Side-chain substitutions in a minibinder against cobalt chelatase

The starting design is an 83-residue minibinder that lays its second helix across several strands of its target, a cobalt chelatase from Gemmatimonadota. All structures and changes in binding described here are computational predictions, unconfirmed by experiment.

Target sequence: MFPCTTRRHAFAQFLVCASGCCCGRTDKGKPAVPVSRLKTEWRARRLNPRVQLTIAECLGPCDLVNVVAVFSDDDPIWLGGLVEEQSFVELVLWATASRDASQLLPLPPTLQPHRFQRFTAPPPSPELL

Starting binder sequence: HLKFIIRNIDPSNLAKNLVAVFAILAFFLQRGKLTEKEVKEELKELSKYLKIDIDADEVLEAMKEPDDDDEFEYLAKKYEENA

Backbone model:
């Protein structure tokens, strides 16, 4: 039995890139990441602590702005090209439905086109190091 | 396999993404996929890899508070300033 001493009780962790080379590049005509709205929605819907939101800087890859990673007991889900406000609305809805179900629900069809493989399976490419 | 994921978060900005690393480790700790010992070892290896003085015990203590990404942000800034 592995002891767990943390009081965080999340079954899903949403890691949202907000800035850096691949996110929030309005200076290059890319849309801003709606960080304030995401934080407001997370609080208003009381998604923490069961579905956690973490705002980070660049997650790579920079070509697929904007990027989100979602961790659970399953393999991580990576989403890229989140340039529409509606995509972030769908993200909040997915997190909310998952909280209500007490487990991370399957990736909604509206977000499927944004899914990508962040890391290829073995053998690792030297270019991925 | 978490080492592979953590190390491949944009290596040119890993020091600035310490909050993300701490949050991922905290998540896997509370899901039972890592032990406290394993988290400490990962933080020590990360410290050596980045050449940043990360206090593994301090980070682990921060992981014991719910919804404590603010504390991760504080620690990340502190460690980056000491780099």
């Amino acid at each position: 039995m592995f002891p767990c001493t943390t009081r965080r009780h999340a079954f899903a962790q949403f890691l949202v890139c907000a800035s850096g080379c691949c996110c929030g590049r309005t200076d290059k005509g890319k849309p801003a990441v709606p960080v304030s709205r995401l934080k407001t929605e997370w609080r208003a819907r009381r998604l923490n602590p069961r579905v956690q939101l973490t705002i980070a800087e660049c997650l790579g890859p920079c070509d697929l702005v904007n990027v989100v990673a979602v961790f659970s007991d399953d393999d991580p889900i990576w989403l890229g090209g989140l340039v529409e406000e509606q995509s972030f609305v769908e993200l909040v809805l997915w997190a909310t439905a998952s909280r209500d179900a007490s487990q991370l629900l399957p990736l909604p069809p509206t977000l499927q086109p944004h899914r990508f493989q962040r890391f290829t399976a073995p053998p690792p490419s030297p270019e991925l190091l | 396999h978490l080492k592979f994921i953590i190390r491949n978060i944009d290596p040119s900005n890993l020091a600035k993404n310490l909050v993300a690393v701490f949050a991922i480790l905290a998540f896997f700790l509370q899901r039972g996929k890592l032990t406290e010992k394993e988290v400490k070892e990962e933080l020590k290896e990360l410290s050596k890899y980045l050449k940043i003085d990360i206090d593994a015990d301090e980070v682990l203590e921060a992981m014991k508070e719910p919804d404590d990404d603010d504390e991760f942000e504080y620690l990340a800034k502190k460690y980056e300033e000491n780099a």

In helix 2, binder A20, A23 and I24 lie against target L15, T54 and F71, while F27 nestles among target A10 to Q13, F71 and S72. Binder Q30 and R31 hydrogen-bond to the backbone of target A10, and R31 forms a salt bridge with target D73. On one flank, the binder's opening loop meets target F119, and its N17 bonds to the backbone of target E57 and C58. On the other, later binder segments meet the target's N-terminal loop. The starting design is the first running best, against which each mutant is compared until it is replaced.

The first mutant changes D to P at position 69, in helix 5, and predicted binding is about the same. The aspartate forms a salt bridge with target R8 and a hydrogen bond with target T54. Proline can make neither and rests against target Q52, so those polar links appear dispensable. The aspartate stays.

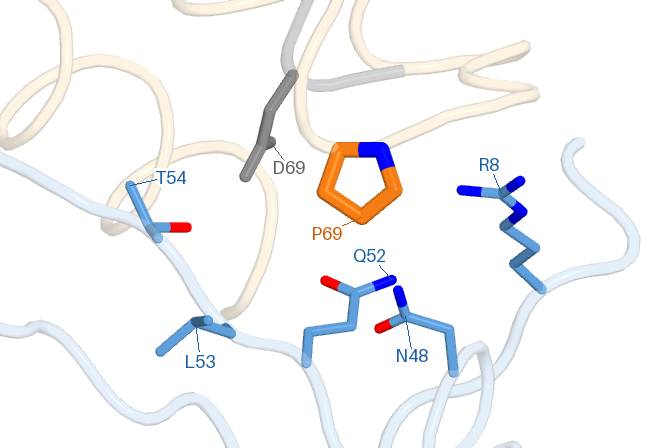
D to P at position 69 near target R8, Q52 and T54, with the old side chain gray, the new one orange and target residues blue. Only one of the repeated predictions is pictured each time, with dashes for its possible hydrogen bonds; the text goes by what most predictions agree on, which may be fewer bonds.

Substituting A to E at position 23, in helix 2, also leaves the calculated ranking essentially unchanged. Both side chains lie against target T54. The binder moves somewhat, bringing its N13 to target C58 and its A26 to target R8, while its Q30 draws away from target A10. The substitution is not kept.

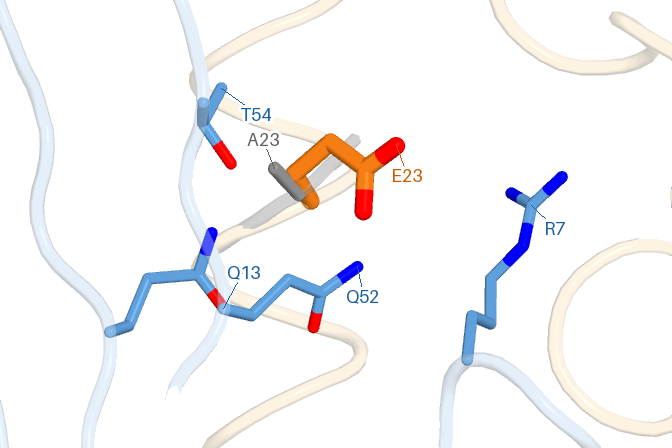
A to E at position 23, with target Q13, Q52 and T54.

The next mutant combines L to F at position 29, E to D at 36 and F to L at 72. It is expected to bind about as well as the running best. Binder F29 reaches target T6, but the shorter D36 loses the hydrogen bond to target T5, and L72 gives up a faint contact with target R8. The binder resettles, perhaps balancing gains against losses, and none of these is retained.

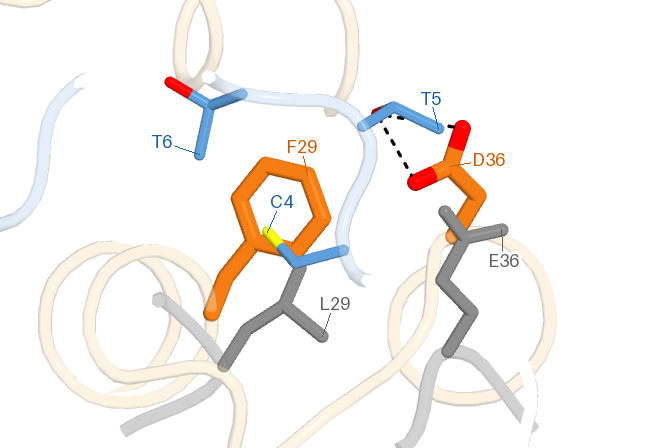
L to F at position 29 and E to D at 36, beside target C4, T5 and T6.

With I to V at position 5, in the opening loop, the design is expected to be a stronger binder. Isoleucine sits against target F71 and F119, whereas the smaller valine only grazes F71. Far away, binder D67 and D68 gain backbone hydrogen bonds with target N48 and R8. The local contacts do not explain the gain, though a smaller residue may let the whole binder seat better. This mutant becomes the running best.

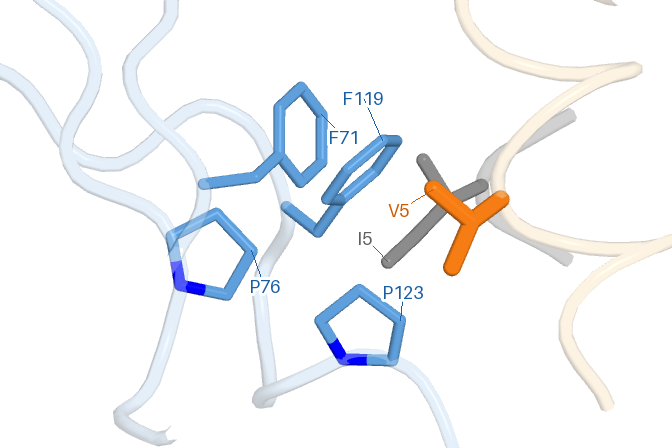
I to V at position 5, near target F71 and F119.

Changing L to E at position 2 and I to Q at 24 gives a mutant strongly disfavored by the calculation. Binder position 2 has no lasting contact with the target in either form. I24, however, covers target L15 and F71, and glutamine only skims Q13 and F71 as the binder changes position. A polar amide on this hydrophobic patch is the likelier cause, although it is not tested alone. Both are discarded.

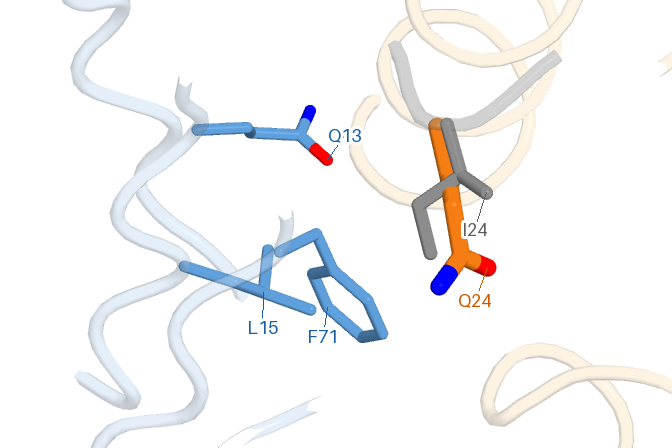
I to Q at position 24, with target Q13, L15 and F71.

A mutant with Q to K at position 30 and R to Y at 31 is expected to be a much weaker binder and is dropped. No reliable placement on the target emerges. Both original helix 2 residues bond to the backbone of target A10, and R31 also pairs with target D73. Tyrosine cannot form that salt bridge, and lysine brings positive charge near target R8. Either could be responsible.

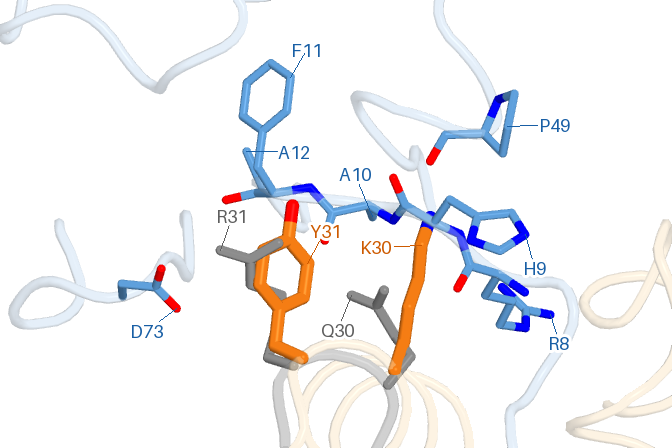
Q to K at position 30 and R to Y at 31, overlaid on the earlier pose near target R8, A10, F11 and D73.

The following mutant carries A to F at position 20, A to K at 23, L to M at 29 and F to Y at 72. The calculation disfavors it heavily and cannot place it with confidence. Binder A20 and A23 sit close against target L15 and T54, so a bulky ring or a long cationic chain may not fit. Positions 29 and 72, near target T6 and R8, cannot be excluded as causes. The running best stands.

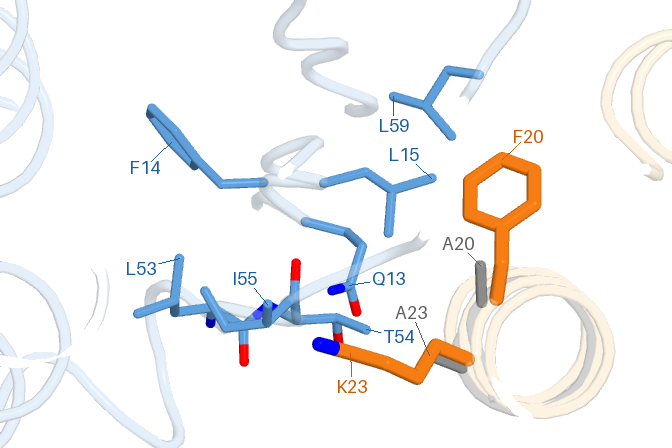
A to F at position 20 and A to K at 23, overlaid on the earlier pose beside target Q13, L15 and T54.

Pairing N to Q at position 8 with Q to D at 30 makes little predicted difference. Binder residue 8 moves from target F119 to F71. D30 loses the bond to the target A10 backbone but forms one with target T6 and lies against C4 and H9. Position 30 thus seems able to change partners within this loop. Neither substitution is kept.

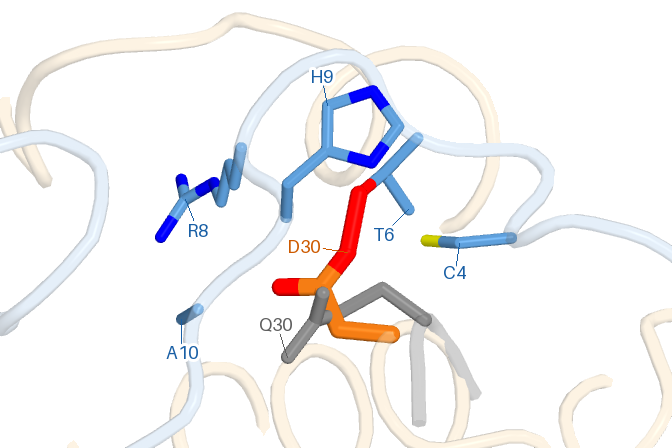
Q to D at position 30, among target C4, T6, H9 and A10.

Next come H to Q at position 1, F to Y at 28, M to I at 63 and D to P at 69. The calculation has no clear preference, and the running best stays. Binder residue 1 remains clear of the target, Y28 meets target F71 more loosely than phenylalanine does, and I63 loses a backbone bond with target T6. P69 again forfeits the links to target R8 and T54. As the binder repositions, a salt bridge from its D70 to target K39 may help compensate.

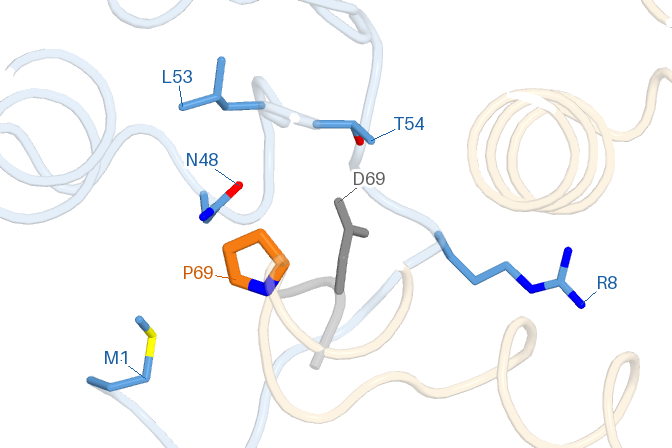
D to P at position 69, with target R8, N48 and T54.

A to E at position 23 is now made in the V5 background, where it is expected to give a weaker binder. Glutamate still lies against target T54 but gains no polar partner, while binder D68 and D69 lose their links to target R8, and binder D67 its bond to target N48. The earlier neutral result suggests that the effect of this charge depends on its surroundings. Alanine remains.

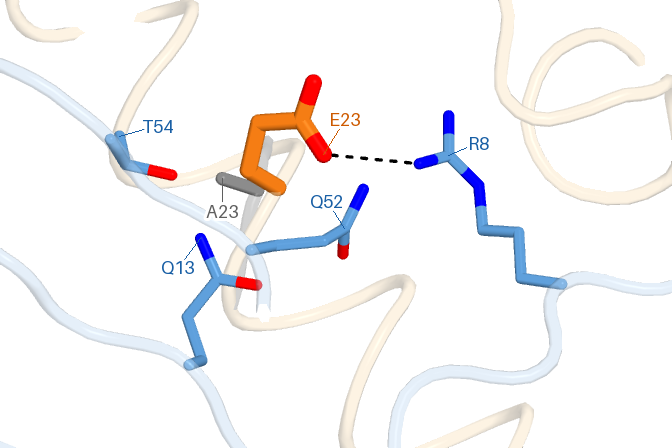
A to E at position 23, near target R8, Q52 and T54.

Another mutant combines D to I at position 10, I to A at 24, F to G at 28 and R to K at 31. It is expected to be a far weaker binder, with no dependable bound structure, and is set aside. Truncating binder I24 and F28 removes hydrophobic cover from target L15 and F71, and glycine tends to destabilize helices. Lysine keeps the charge of R31 but lacks its hydrogen-bonding geometry, while D10 has only a light contact with target C58 to lose. The blame cannot be apportioned.

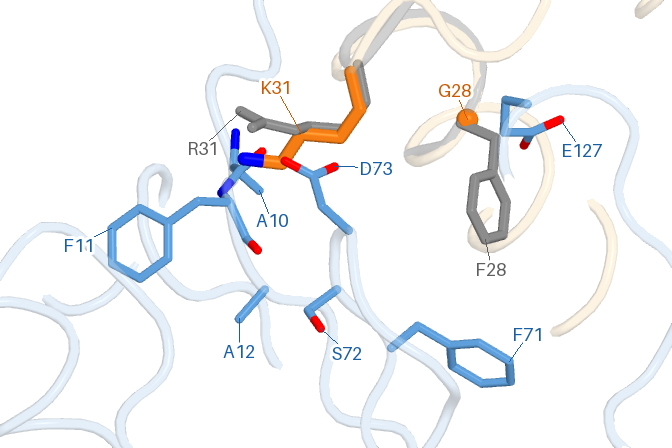
F to G at position 28 and R to K at 31, overlaid on the earlier pose near target F11, F71 and D73.

The combination of N to Y at position 8, M to I at 63 and P to A at 66 is favored by the calculation. Binder Y8 leaves target F119 for F71, P76 and W78, a ring-rich surface well suited to an aromatic side chain. I63 and A66 only brush the target's N-terminal loop. The binder also reseats, gaining backbone bonds from its D10, A23 and K64 to target L59, Q13 and R7, respectively. Tyrosine is a plausible contributor, but the credit belongs to the set, which enters the running best.

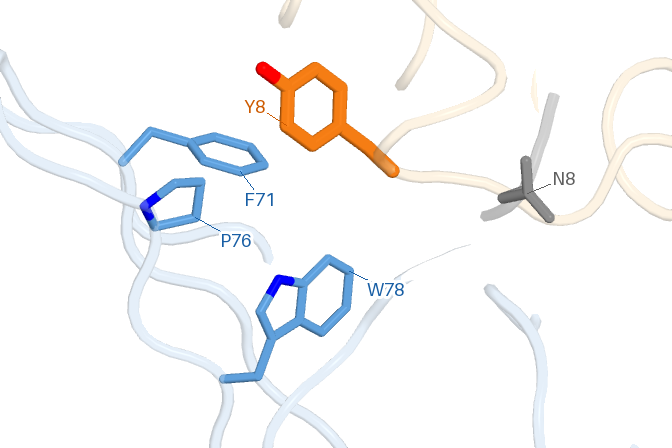
N to Y at position 8 beside target F71, P76 and W78, with the old binder overlaid on the new pose.

R to K at position 7 leaves expected binding much as it was. In this binder loop, arginine makes no persistent contact, and lysine keeps the charge while just reaching target F119. The substitution is not retained.

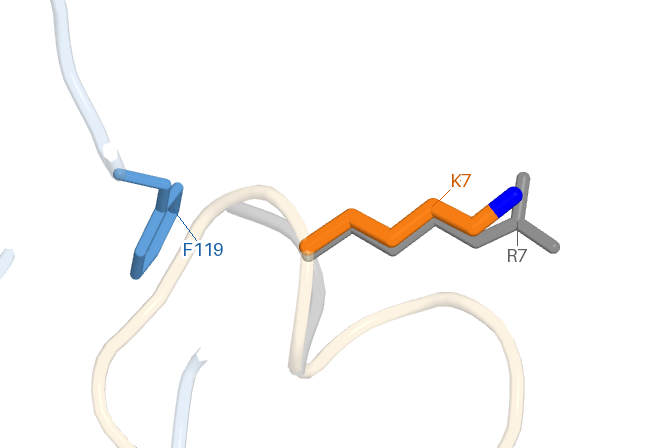
R to K at position 7, near target F119.

R to K at position 7 then joins A to E at 23, Q to M at 30 and F to L at 72, and the result is expected to be a stronger binder. Binder E23 now forms a salt bridge with target R8 and a hydrogen bond with target Q52, partners it lacked in both earlier attempts. M30 gives up the bond to target A10 and lays its nonpolar chain against target C4 and T6. Binder K7 and L72 make only glancing contacts. Having partners may be what makes glutamate acceptable here, though its share of the gain is unknown. All four pass into the running best.

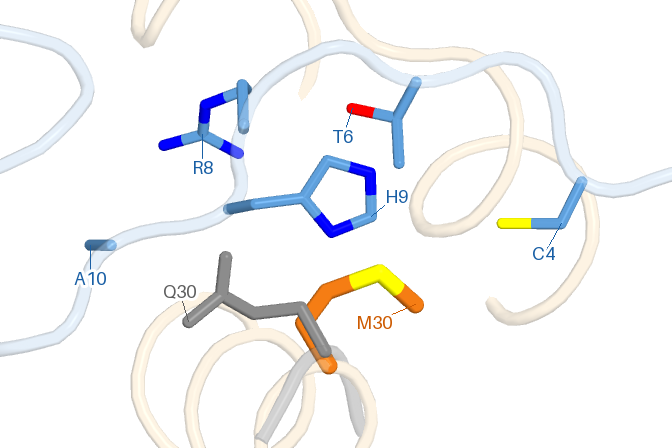
Q to M at position 30, among target C4, T6 and A10.

The substitution F to W at position 27, in helix 2, is disfavored by the calculation. Tryptophan touches the same target residues, A10 to Q13, F71 and S72, but backbone bonds from binder D10 to target L59 and from binder E23 to target Q13 disappear. The larger ring may wedge the binder out of register, so phenylalanine stays.

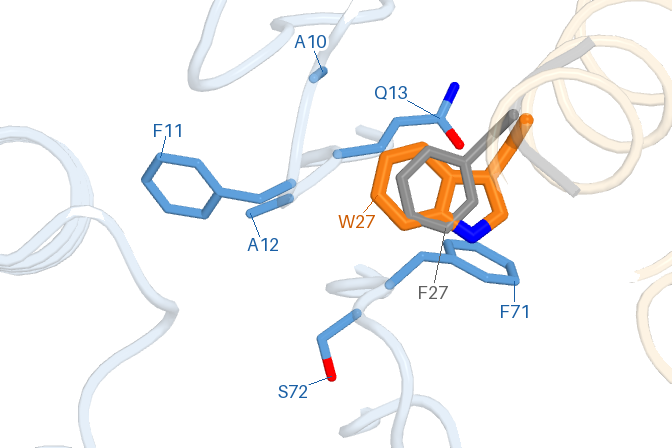
F to W at position 27, surrounded by target A10 to Q13, F71 and S72.

Reversing a charge, E to K at position 65, has no appreciable effect on predicted binding. Both forms of this helix 4 residue sit loosely by target T5 and T6, and lysine also grazes target F2. Neither has a charged partner on the target, which may explain the indifference. Glutamate is retained.

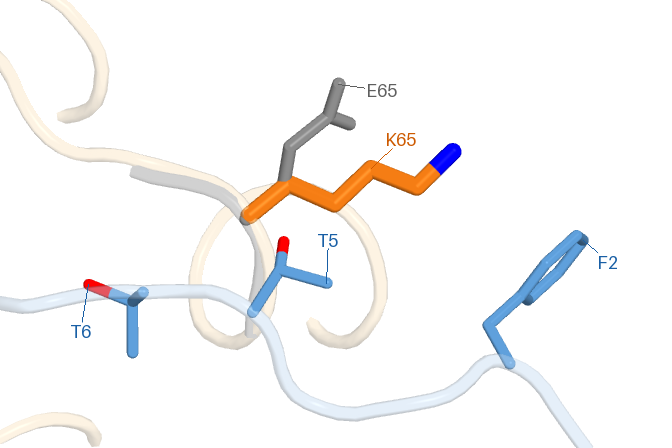
E to K at position 65, near target F2, T5 and T6.

A further mutant has V to K at position 19, A to W at 20, F to Y at 27 and D to W at 67. The calculation strongly disfavors it, and its position on the target is uncertain. Binder K19 puts charge near target T54 and I55, W20 brings bulk toward target L15, and Y27 adds a hydroxyl to an apparently snug site. W67 cannot preserve the aspartate's salt bridge with target R7. Any of these could contribute, and none is kept.

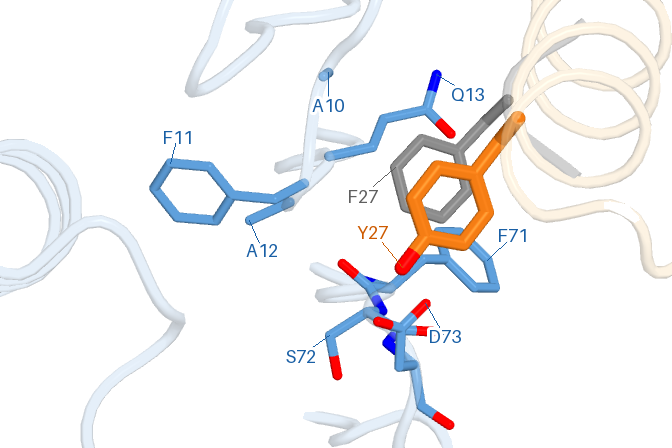
F to Y at position 27, overlaid on the earlier pose among target A10 to Q13, F71 and S72.

With N to H at position 13 and E to A at 81, the mutant is expected to be a stronger binder and becomes the running best. In helix 1, asparagine only skims target C58, L59 and G60, whereas the histidine ring settles against C58. Binder position 81 stays away from the target, and binder D69 loses its salt bridge with target R8. The closer histidine contact may help, but an indirect effect of alanine, which suits helices, is also possible.

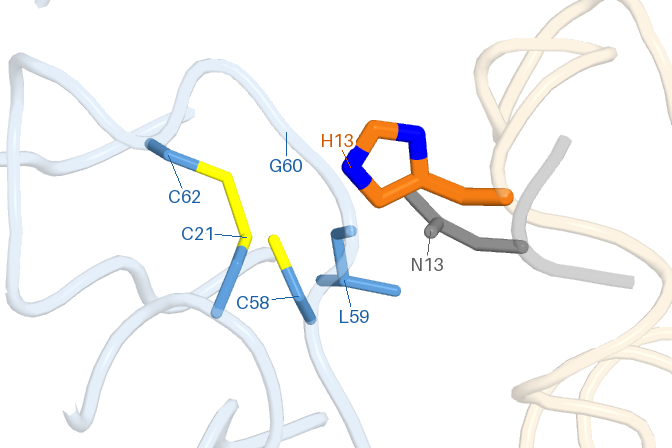
N to H at position 13, beside target C58, L59 and G60.

This mutant is the best overall and is expected to be a much stronger binder than the starting design. It carries V5, K7, Y8, H13, E23, M30, I63, A66, L72 and A81.

Final binder sequence: HLKFVIKYIDPSHLAKNLVAVFEILAFFLMRGKLTEKEVKEELKELSKYLKIDIDADEVLEAIKEADDDDELEYLAKKYEANA

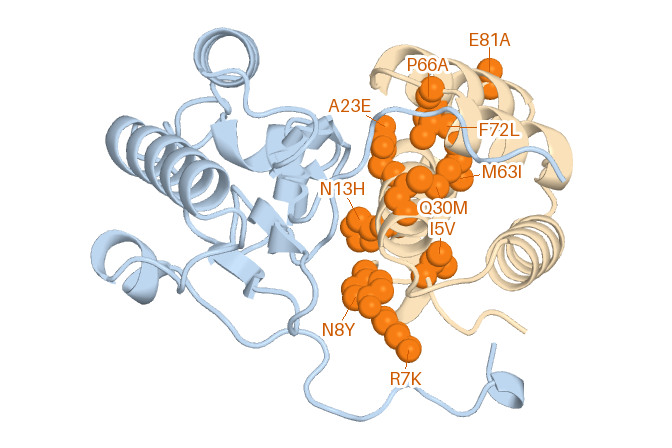
The final complex, with the target pale blue, the binder pale orange and side chains that differ from the start as orange spheres.

For this target, the predictions favor a hydrophobic core on binder helix 2: I24 over target L15 and F71, F28 against F71, and phenylalanine rather than tryptophan at 27. Around it, the favored design has aromatic Y8 on target F71 and P76, H13 on C58, and M30 on C4 and T6, although each arrived with other substitutions. The smaller valine is preferred to isoleucine at binder position 5.

Polar groups are favored where they have partners. Binder N17 bonds to the backbone of target E57 and C58, and binder R31, D67 and K77 pair with target D73, R7 and E57, respectively. Binder K64 and A66 hold the target's N-terminal loop through backbone bonds. Glutamate at 23 appears in a favored mutant only when it reaches target R8 and Q52, whereas binder positions 7, 65 and 69 tolerate the changes tried. The predictions argue against large aromatics at 20, polar or truncated side chains at 24, and replacing R31, with the caution that all of these were tested only in combination.